# Single substitutions in an antibody Fv against a DUF1858 protein

The target is a DUF1858 domain-containing protein from Saccharibacillus.

Target sequence: MGKKIDLNRSVHELVGEEPEVATILFALGFKKIVEPSMLETMGKFMTPLKGAKMKRIDPEKMRQAFEAHGYEVESK

Starting Fv, with each chain numbered sequentially: VH: QITLKESGPTLVKPTQTLTLTCTVSGFSLTTSIMHWIRQPPGKALEWLGVILPDGLTVYNAAFMSRLTITKDNSKNQVVLTMNNMDPVDTATYYCAREPPGGSSQLYWGQGTLVTVSS VL: DIQMTQSPSSLSASVGDRVTITCKASQDIRKYLAWYQQKPGKAPKLLIYDASSRFTGVPDRFSGSGYGTDFTFTISSLQPEDIATYFCQQGYTPPFTFGQGTKLEIK

Here is the predicted structure of the unmutated complex.
């Protein structure tokens, strides 16, 4: 049974609950937001989906990365 | 039963490229994050990097210019390649499995000592 | 990078003693701290994950506590087979860094 994830939640909340989220985001090119200092500041306001939009990364690519790690990505 | 075994050369000359293979069983590389970690003799463990289930990688910045991690899911193999080896790279090299949702729960291989000398 | 500082770097204790080792993270890592045991020539063996959870098959005498930056590992009654080096590791954000280790010896 896969773990559910809401990519509209803040990076800070998601990483705090599941640190592997930071590794996945880092691998997708979001290394700055998951750095400890940024995570504790901007990470409280940034979401994975907002980050994807800002970097013009296809949201479907992001969904697929999380699904490959056993997540069920919640639709919004 | 989960097993991980590192294999490759035990002696490498300076400037050469090291290639190590981690062969796994008891789990799928399509569901686990795989780590490479090394330990210089008598020193602390150093994290090198990971390869994710989908093949994306994260490297330690200190090594990223000469480090490549790849895998073959069908052969149950994860491969570490490290270019331009130097005597300071002498260490025991480990692969380790991070289970899904187990960010601090690594399963380690036995390790392989790699000596870098003329 | 998050630095992990262990203390003491070595200690000597008698069978039956309570042993305490500390690990301090340079930044908040929440609960995401692991403790490993390593015997000479062997790979590290996971004892404690998420600061306080015992890994499967680990004896009850091993415990951990802490949150944020300050963590403690305890052996409640030291046994002869507990001679080893003990490491902490943060599993919060890459790079996943390790403490320098604590060498434990029996008097």
């Amino acid at each position: 049974m896969g773990k559910k994830i809401d990519l509209n939640r803040s990076v800070h909340e998601l990483v705090g609950e599941e640190p592997e989220v930071a590794t996945i985001l880092f691998a997708l090119g979001f290394k700055k937001i998951v750095e400890p200092s940024m995570l504790e500041t901007m990470g409280k306001f940034m979401t994975p989906l907002k980050g994807a939009k800002m970097k013009r990364i296809d949201p479907e690519k992001m969904r697929q990365a999380f699904e490959a790690h056993g997540y069920e990505v919640e639709s919004k | 039963q989960i097993t991980l075994k590192e294999s490759g050369p035990t002696l490498v000359k300076p400037t050469q490229t090291l290639t190590l293979t981690c062969t796994v069983s008891g789990f799928s590389l399509t569901t686990s994050i795989m780590h490479w970690i090394r330990q210089p003799p008598g020193k602390a463990l150093e994290w090198l990097g990971v390869i994710l289930p989908d093949g994306l990688t994260v490297y330690n910045a200190a090594f990223m210019s000469r480090l490549t991690i790849t895998k073959d899911n069908s052969k149950n193999q994860v491969v570490l390649t490290m270019n331009n080896m130097d005597p300071v790279d002498t260490a025991t090299y480990y692969c380790a499995r991070e289970p899904p949702g187990g960010s601090s729960q690594l399963y380690w291989g036995q390790g392989t000592l790699v000596t870098v000398s003329s | 990078d998050i630095q992990m500082t262990q203390s003491p770097s070595s200690l000597s204790a008698s069978v039956g003693d309570r042993v305490t080792i500390t690990c301090k993270a340079s930044q908040d890592i929440r609960k995401y701290l692991a403790w490993y045991q390593q015997k000479p020539g062997k790979a590290p063996k996971l004892l404690i994950y998420d600061a306080s959870s015992r890994f499967t098959g680990v004896p009850d005498r091993f415990s951990g506590s802490g949150y944020g930056t300050d963590f403690t590992f305890t052996i409640s009654s030291l046994q002869p087979e507990d001679i080893a080096t003990y490491f902490c590791q943060q599993g919060y954000t890459p790079p996943f860094t390790f403490g320098q280790g604590t060498k434990l010896e029996i008097k």

Every structure and binding effect described here is a computed prediction, and none has been measured.

## Round 1: VH L52F

Were the binder to take on VH L52F, the predicted result would be a large loss of binding. In the starting design, this CDR-H2 leucine rests against target I24 and H69, both in helices. The phenylalanine variant cannot be placed reliably on the target, so its contacts are unknown, but a rigid ring may be too big for the space. The starting design remains the current lead.

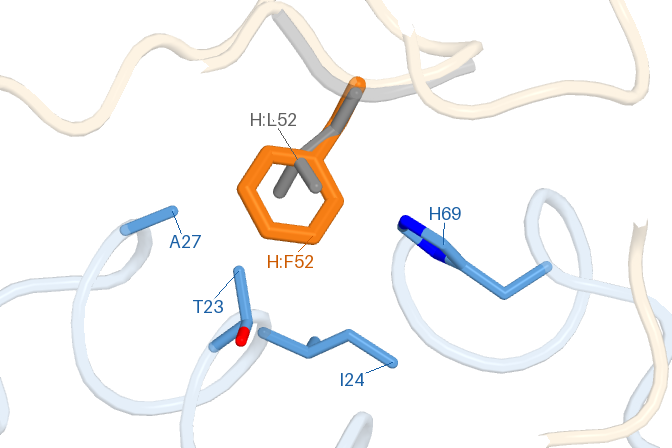
VH L52F is laid onto the earlier design's pose, with the old side chain in gray, the new one in orange, and target T23, I24, A27 and H69 in blue. The close-ups each come from a single predicted structure, whose polar contacts are dashed; a bond that most other predictions lack is treated as absent in the text.

## Round 2: VL T93I

Once VL T93I is introduced, the binder is expected to hold the target more loosely. The threonine, in CDR-L3, only grazes target A22, V34, P36 and L39. Those nonpolar neighbors might seem to suit isoleucine, but the variant yields no dependable pose from which to explain the loss. Threonine stays.

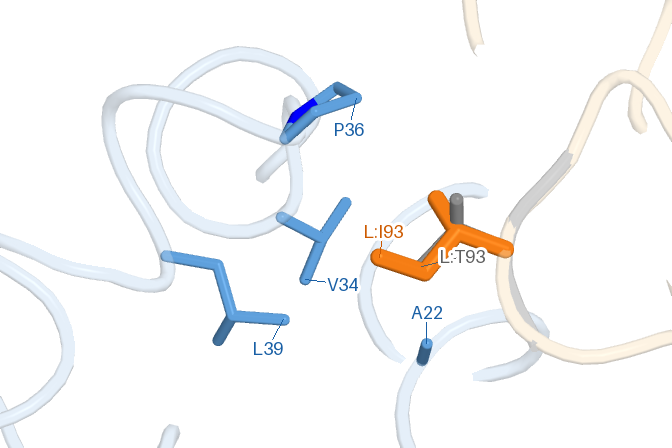
VL T93I is shown with target A22, V34, P36 and L39.

## Round 3: VL Y92W

With the current lead as the baseline, VL Y92W lowers predicted affinity. This CDR-L3 tyrosine lies against a hydrophobic patch formed by target V15, P19 and L39. Tryptophan is also aromatic, but its broader ring system may fit the patch less well. The variant's placement is too uncertain to confirm this, and the substitution is dropped.

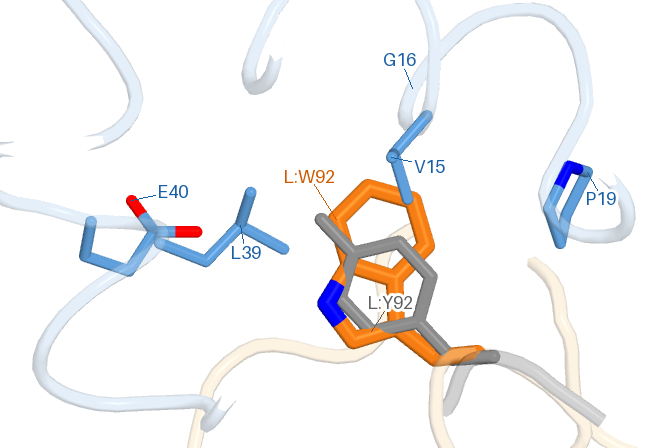
VL Y92W is shown with target V15, G16, P19, L39 and E40.

## Round 4: VH L52W

As long as VH L52W is included, the binder is predicted to fall far short of the current lead. The leucine beside target I24 and H69 gives way to a still larger ring than in round 1, and again no trustworthy pose emerges. Together, the two rounds suggest that this site has little room for an aromatic side chain. Leucine is kept.

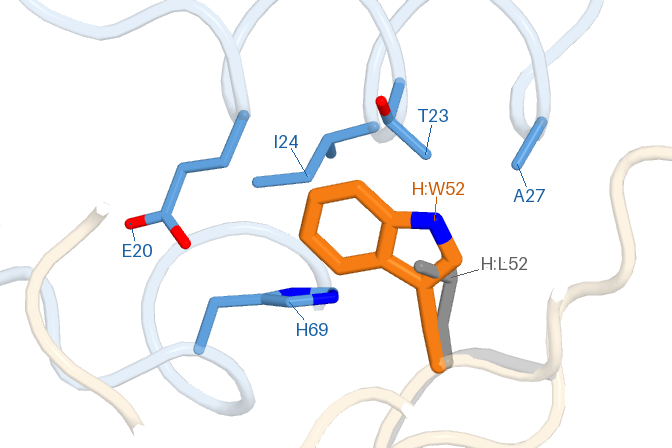
VH L52W is laid onto the earlier design's pose beside target E20, T23, I24, A27 and H69.

## Round 5: VL Y92M

When the VL Y92M variant is assessed, its computed binding is far weaker than the current lead's. Methionine is hydrophobic, but its flexible chain lacks the flat face that tyrosine can offer target V15, P19 and L39. That explanation is tentative, since the variant's position on the target is unresolved. The lead is unchanged.

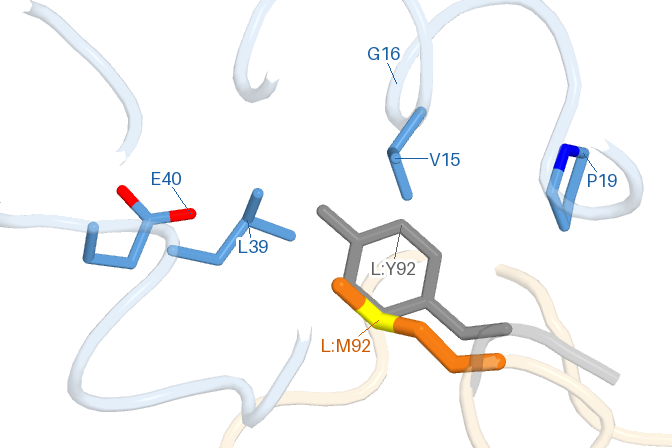
VL Y92M is shown with target V15, G16, P19, L39 and E40.

## Round 6: VH E98Q

By the model's reckoning, the VH E98Q variant is a far stronger binder than the current lead. The original glutamate, in CDR-H3, sits close to target E20, bringing negative charges together. Glutamine has nearly the same shape but is neutral, and it only brushes that residue. The gain therefore seems to come from removing repulsion, with no new bond needed. VH E98Q is carried forward.

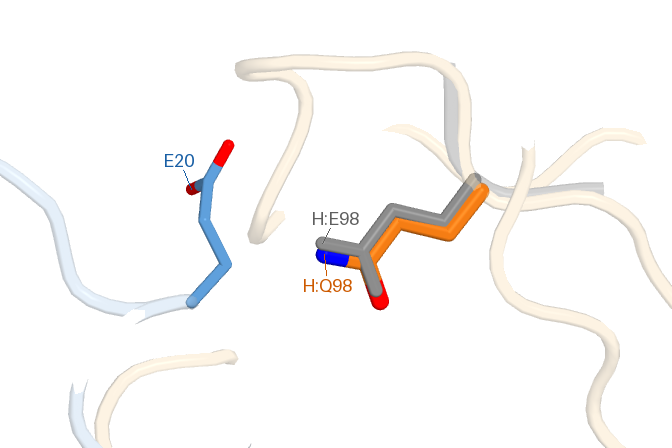
VH E98Q is shown with target E20.

## Round 7: VL Y92M

Were the new lead to take on VL Y92M, the expected result would be a loss of binding. This time the contacts can be compared: methionine still reaches target V15 but gives up P19 and L39. Nearby, VL R30 settles against target G16 and loses a salt bridge to target E40. The reduced coverage supports the idea that tyrosine's shape lets it span the patch. Tyrosine stays.

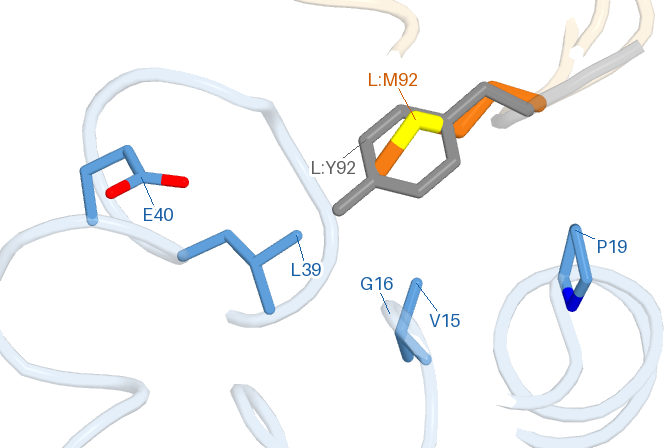
VL Y92M is shown beside target V15, G16, P19, L39 and E40.

## Round 8: VH I33L

Once VH I33L is in place, the binder is predicted to hold the target about as before. In CDR-H1, isoleucine leans on target H69, whereas leucine leans on target E20, and VH L52 picks up contact with target T23. The two side chains are equal in size and differ in branching, so this looks like an even trade of packing. The current lead keeps isoleucine.

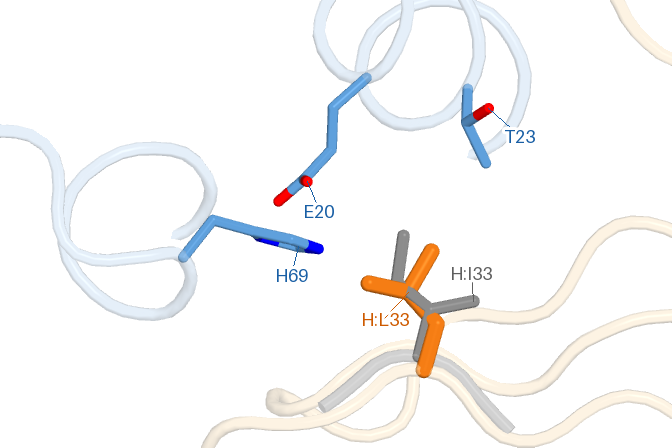
VH I33L is shown with target E20, T23 and H69.

## Round 9: VH G101R

Against the current lead, VH G101R raises computed affinity. The CDR-H3 glycine offers only a backbone hydrogen bond to target E20. Arginine preserves that bond and adds a salt bridge to the same residue. It also hydrogen bonds to the backbone of target H69 and to target Y71, against which it lies. Elsewhere, VH I33 gains contact with target E20, while VH L52 loses target I24.

A long, positively charged hydrogen bond donor plausibly suits a site where an acid, an accessible backbone and an aromatic ring are all within reach. VH G101R joins VH E98Q in the lead.

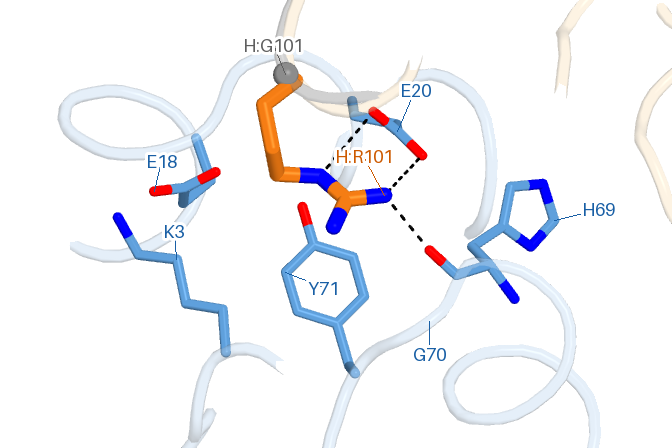
VH G101R is shown with target K3, E18, E20, H69, G70 and Y71.

## Round 10: VH R101V

As long as it carries VH R101V, the binder is expected to trail the current lead by a wide margin. Valine touches target K3, H69, G70 and Y71, but the arginine's salt bridge and hydrogen bonds all disappear, including the backbone bond that even glycine makes. VH I33 also loses target E20, and VH S103 loses target P19. Nonpolar packing apparently cannot replace the polar interactions here, and a branched side chain may disturb the loop. Arginine is retained.

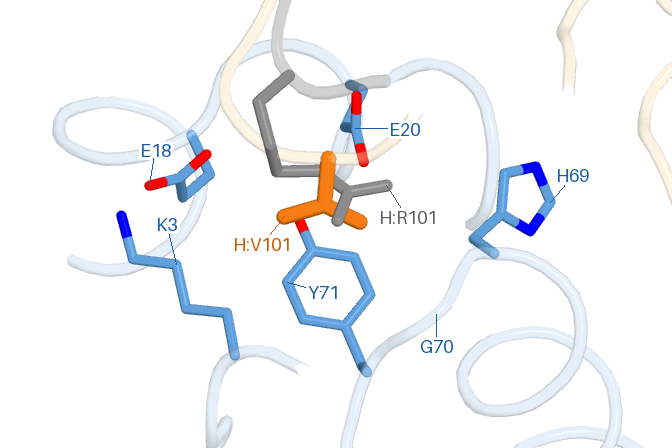
VH R101V is shown with target K3, E18, E20, H69, G70 and Y71.

## Round 11: VL T93F

Assessed for binding to the target, the VL T93F variant is predicted to be weaker than the current lead. Where threonine makes only glancing contact, phenylalanine presses against target A22, F26, V34, E35 and P36. VH R101 gains contact with target E18, while VL P94 loses target T23.

The added packing brings no benefit, and the contacts do not clearly say why. Since isoleucine also fares worse, this position may prefer a small or polar residue. Threonine stays.

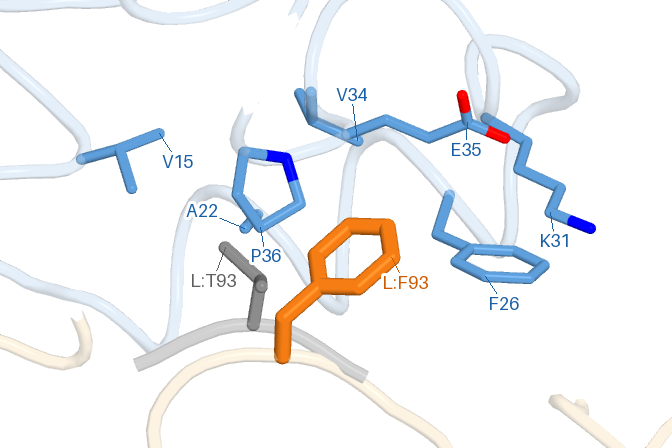
VL T93F is shown with target V15, A22, F26, K31, V34, E35 and P36.

## Round 12: VH G102R

As modelled, the VH G102R variant is a stronger binder than the current lead. This CDR-H3 glycine has no consistent contact with the target, and the arginine only skims target E20. The neighboring VH R101 even loses its salt bridge to that residue, so direct contacts do not explain the gain. Longer-range attraction to the acidic stretch of target E17, E18 and E20 is one possibility, and a less flexible loop is another. VH G102R is carried forward.

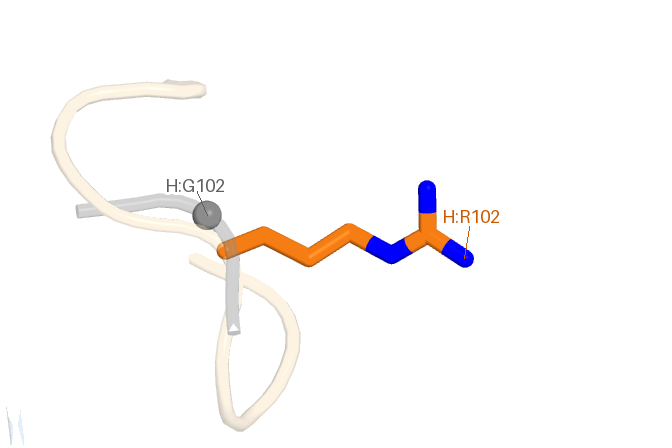
VH G102R is shown alone, with no target residue close enough to be drawn.

## Round 13: VH I33S

Were the binder to take on VH I33S, the predicted result would be weaker binding. In the current lead, isoleucine rests against both target E20 and H69, while serine scarcely reaches the latter. Given that leucine is tolerated in round 8, the position seems to need aliphatic bulk more than a particular branching pattern. Isoleucine is kept.

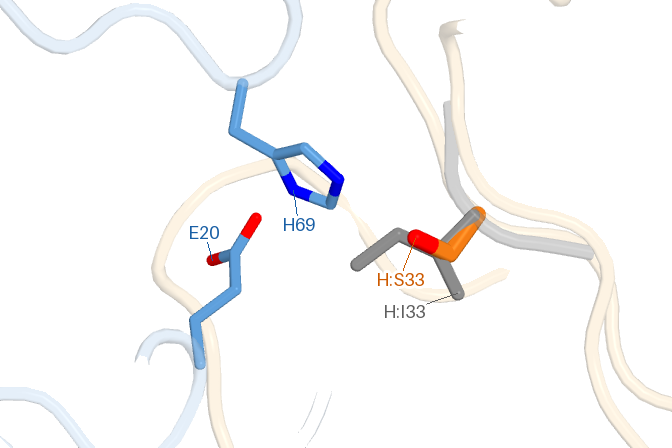
VH I33S is shown with target E20 and H69.

## Round 14: VL R30T

Once VL R30T is made, the modelled binder holds the target more loosely. The CDR-L1 arginine hydrogen bonds to target H12, whereas threonine makes no lasting contact, probably because it is too short. Removing a positive charge in the vicinity of target E40 may add to the cost. The substitution is set aside.

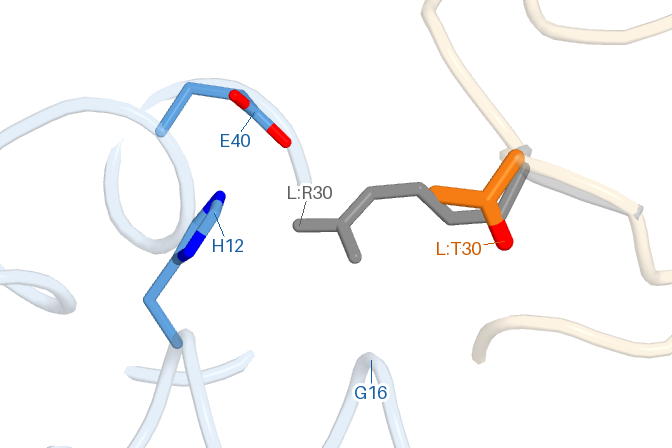
VL R30T is shown with target H12, G16 and E40.

## Round 15: VL Y92L

Relative to the current lead, VL Y92L lowers expected affinity. Tyrosine's packing against target V15, P19 and L39 fades to faint contact with those residues and with target A22 and P36. In CDR-L1, VL Y32 also loses its packing against target G16 and its hydrogen bond to the backbone of target E17. VL Y92 may thus help position a neighboring loop as well as cover its own patch, and it stays in the lead.

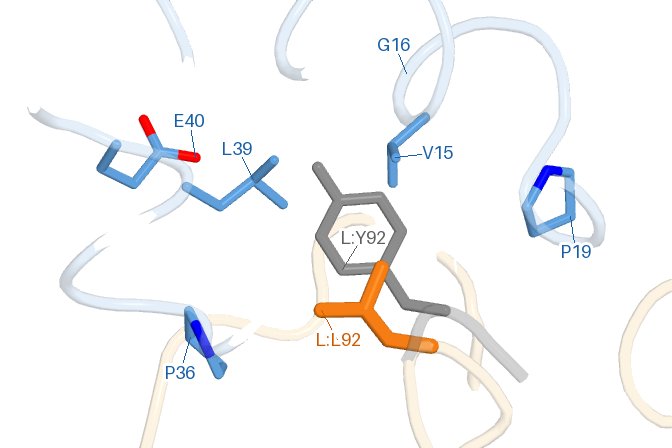
VL Y92L is shown with target V15, G16, P19, P36, L39 and E40.

## Round 16: VL Y92R

With VL Y92R included, the binder is predicted to lag far behind the current lead. Arginine leaves the tyrosine's hydrophobic patch to lie against target P36 and form a salt bridge with target E40, and VL F96 gains contact with target T23. Meanwhile, VL Y32 suffers the same losses as in round 15, and VH R101 loses its hydrogen bond to the backbone of target H69. The new charge pair appears to be poor compensation for uncovering the patch and unsettling other contacts. The lead is unchanged.

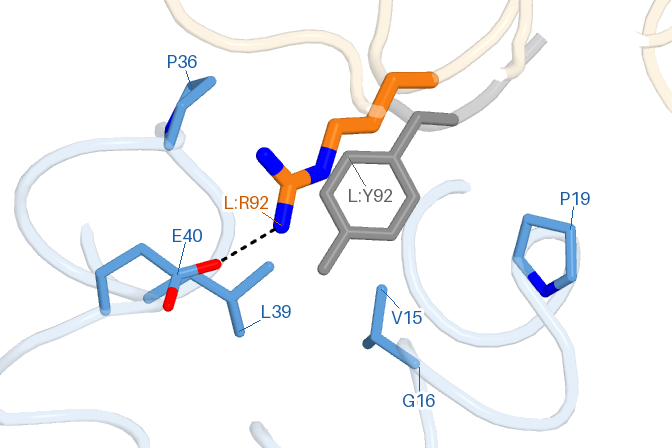
VL Y92R is shown with target V15, G16, P19, P36, L39 and E40.

## Round 17: VH R101G

When VH R101G is assessed, the variant is computed to bind less strongly than the current lead. Glycine keeps the backbone hydrogen bond to target E20 but gives up the bond to the backbone of target H69 and the contact with target Y71. VL Y32 also stops resting against target G16. This reversal suggests that the VH R101 side chain still contributes without its salt bridge, and that VH R102 cannot stand in for it. Both arginines stay.

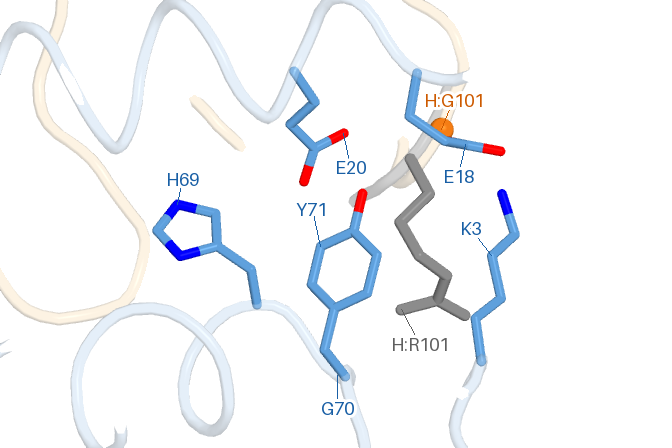
VH R101G is shown with target K3, E18, E20, H69, G70 and Y71.

## Round 18: VL Y32W

By the model's estimate, the VL Y32W variant is about as good a binder as the current lead. Like tyrosine, tryptophan hydrogen bonds to the backbone of target G16 and lies against target P19. It loses the packing against target G16 and the bond to the backbone of target E17, but VL D28 no longer sits close to the like-charged target E40. These effects may roughly cancel, and tyrosine is retained.

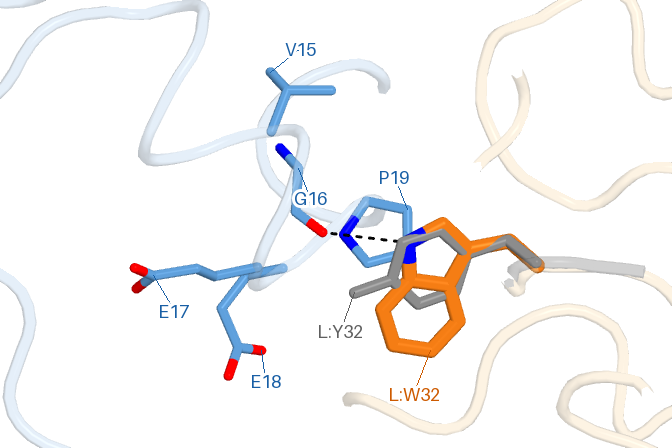
VL Y32W is shown with target V15, G16, E17, E18 and P19.

## The final design and what the predictions favor

The best design carries VH E98Q, G101R and G102R, with VL unchanged. It is predicted to bind far more strongly than the starting Fv, and its interface is modelled with confidence.

Final sequence: VH: QITLKESGPTLVKPTQTLTLTCTVSGFSLTTSIMHWIRQPPGKALEWLGVILPDGLTVYNAAFMSRLTITKDNSKNQVVLTMNNMDPVDTATYYCARQPPRRSSQLYWGQGTLVTVSS VL: DIQMTQSPSSLSASVGDRVTITCKASQDIRKYLAWYQQKPGKAPKLLIYDASSRFTGVPDRFSGSGYGTDFTFTISSLQPEDIATYFCQQGYTPPFTFGQGTKLEIK

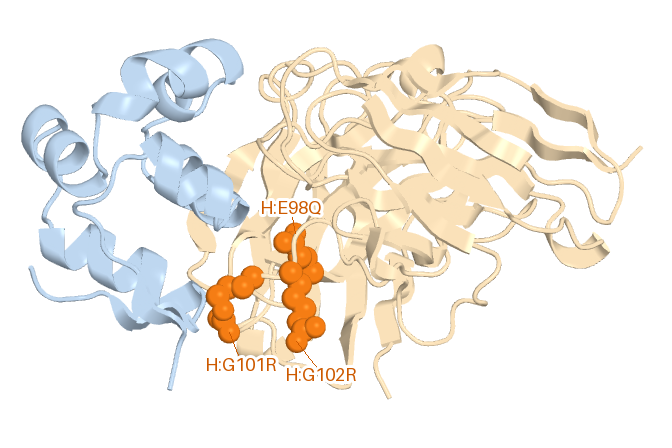
The whole final complex is shown with the target in pale blue, the binder in pale orange, and the side chains that differ from the start as orange spheres.

Above all, the predictions favor a CDR-H3 suited to the acidic surface around target E20. That means neutral glutamine at VH 98, arginine at VH 101 to reach target H69 and Y71, and arginine at VH 102, although the reason for its benefit is uncertain.

Around that loop, they favor medium-sized aliphatic side chains near target H69: isoleucine or leucine at VH 33, and leucine at VH 52. Tyrosine at VL 92, covering target V15, P19 and L39, is preferred to every replacement tried. VL 32 accepts tyrosine or tryptophan, each an aromatic hydrogen bond donor, while VL 30 benefits from arginine's reach to target H12.

The predictions argue against a negative charge at VH 98, aromatic rings at VH 52 and larger hydrophobic residues in place of VL T93. They also disfavor short side chains at VH 33, VH 101 and VL 30, and trading the hydrophobic contact of VL Y92 for a salt bridge.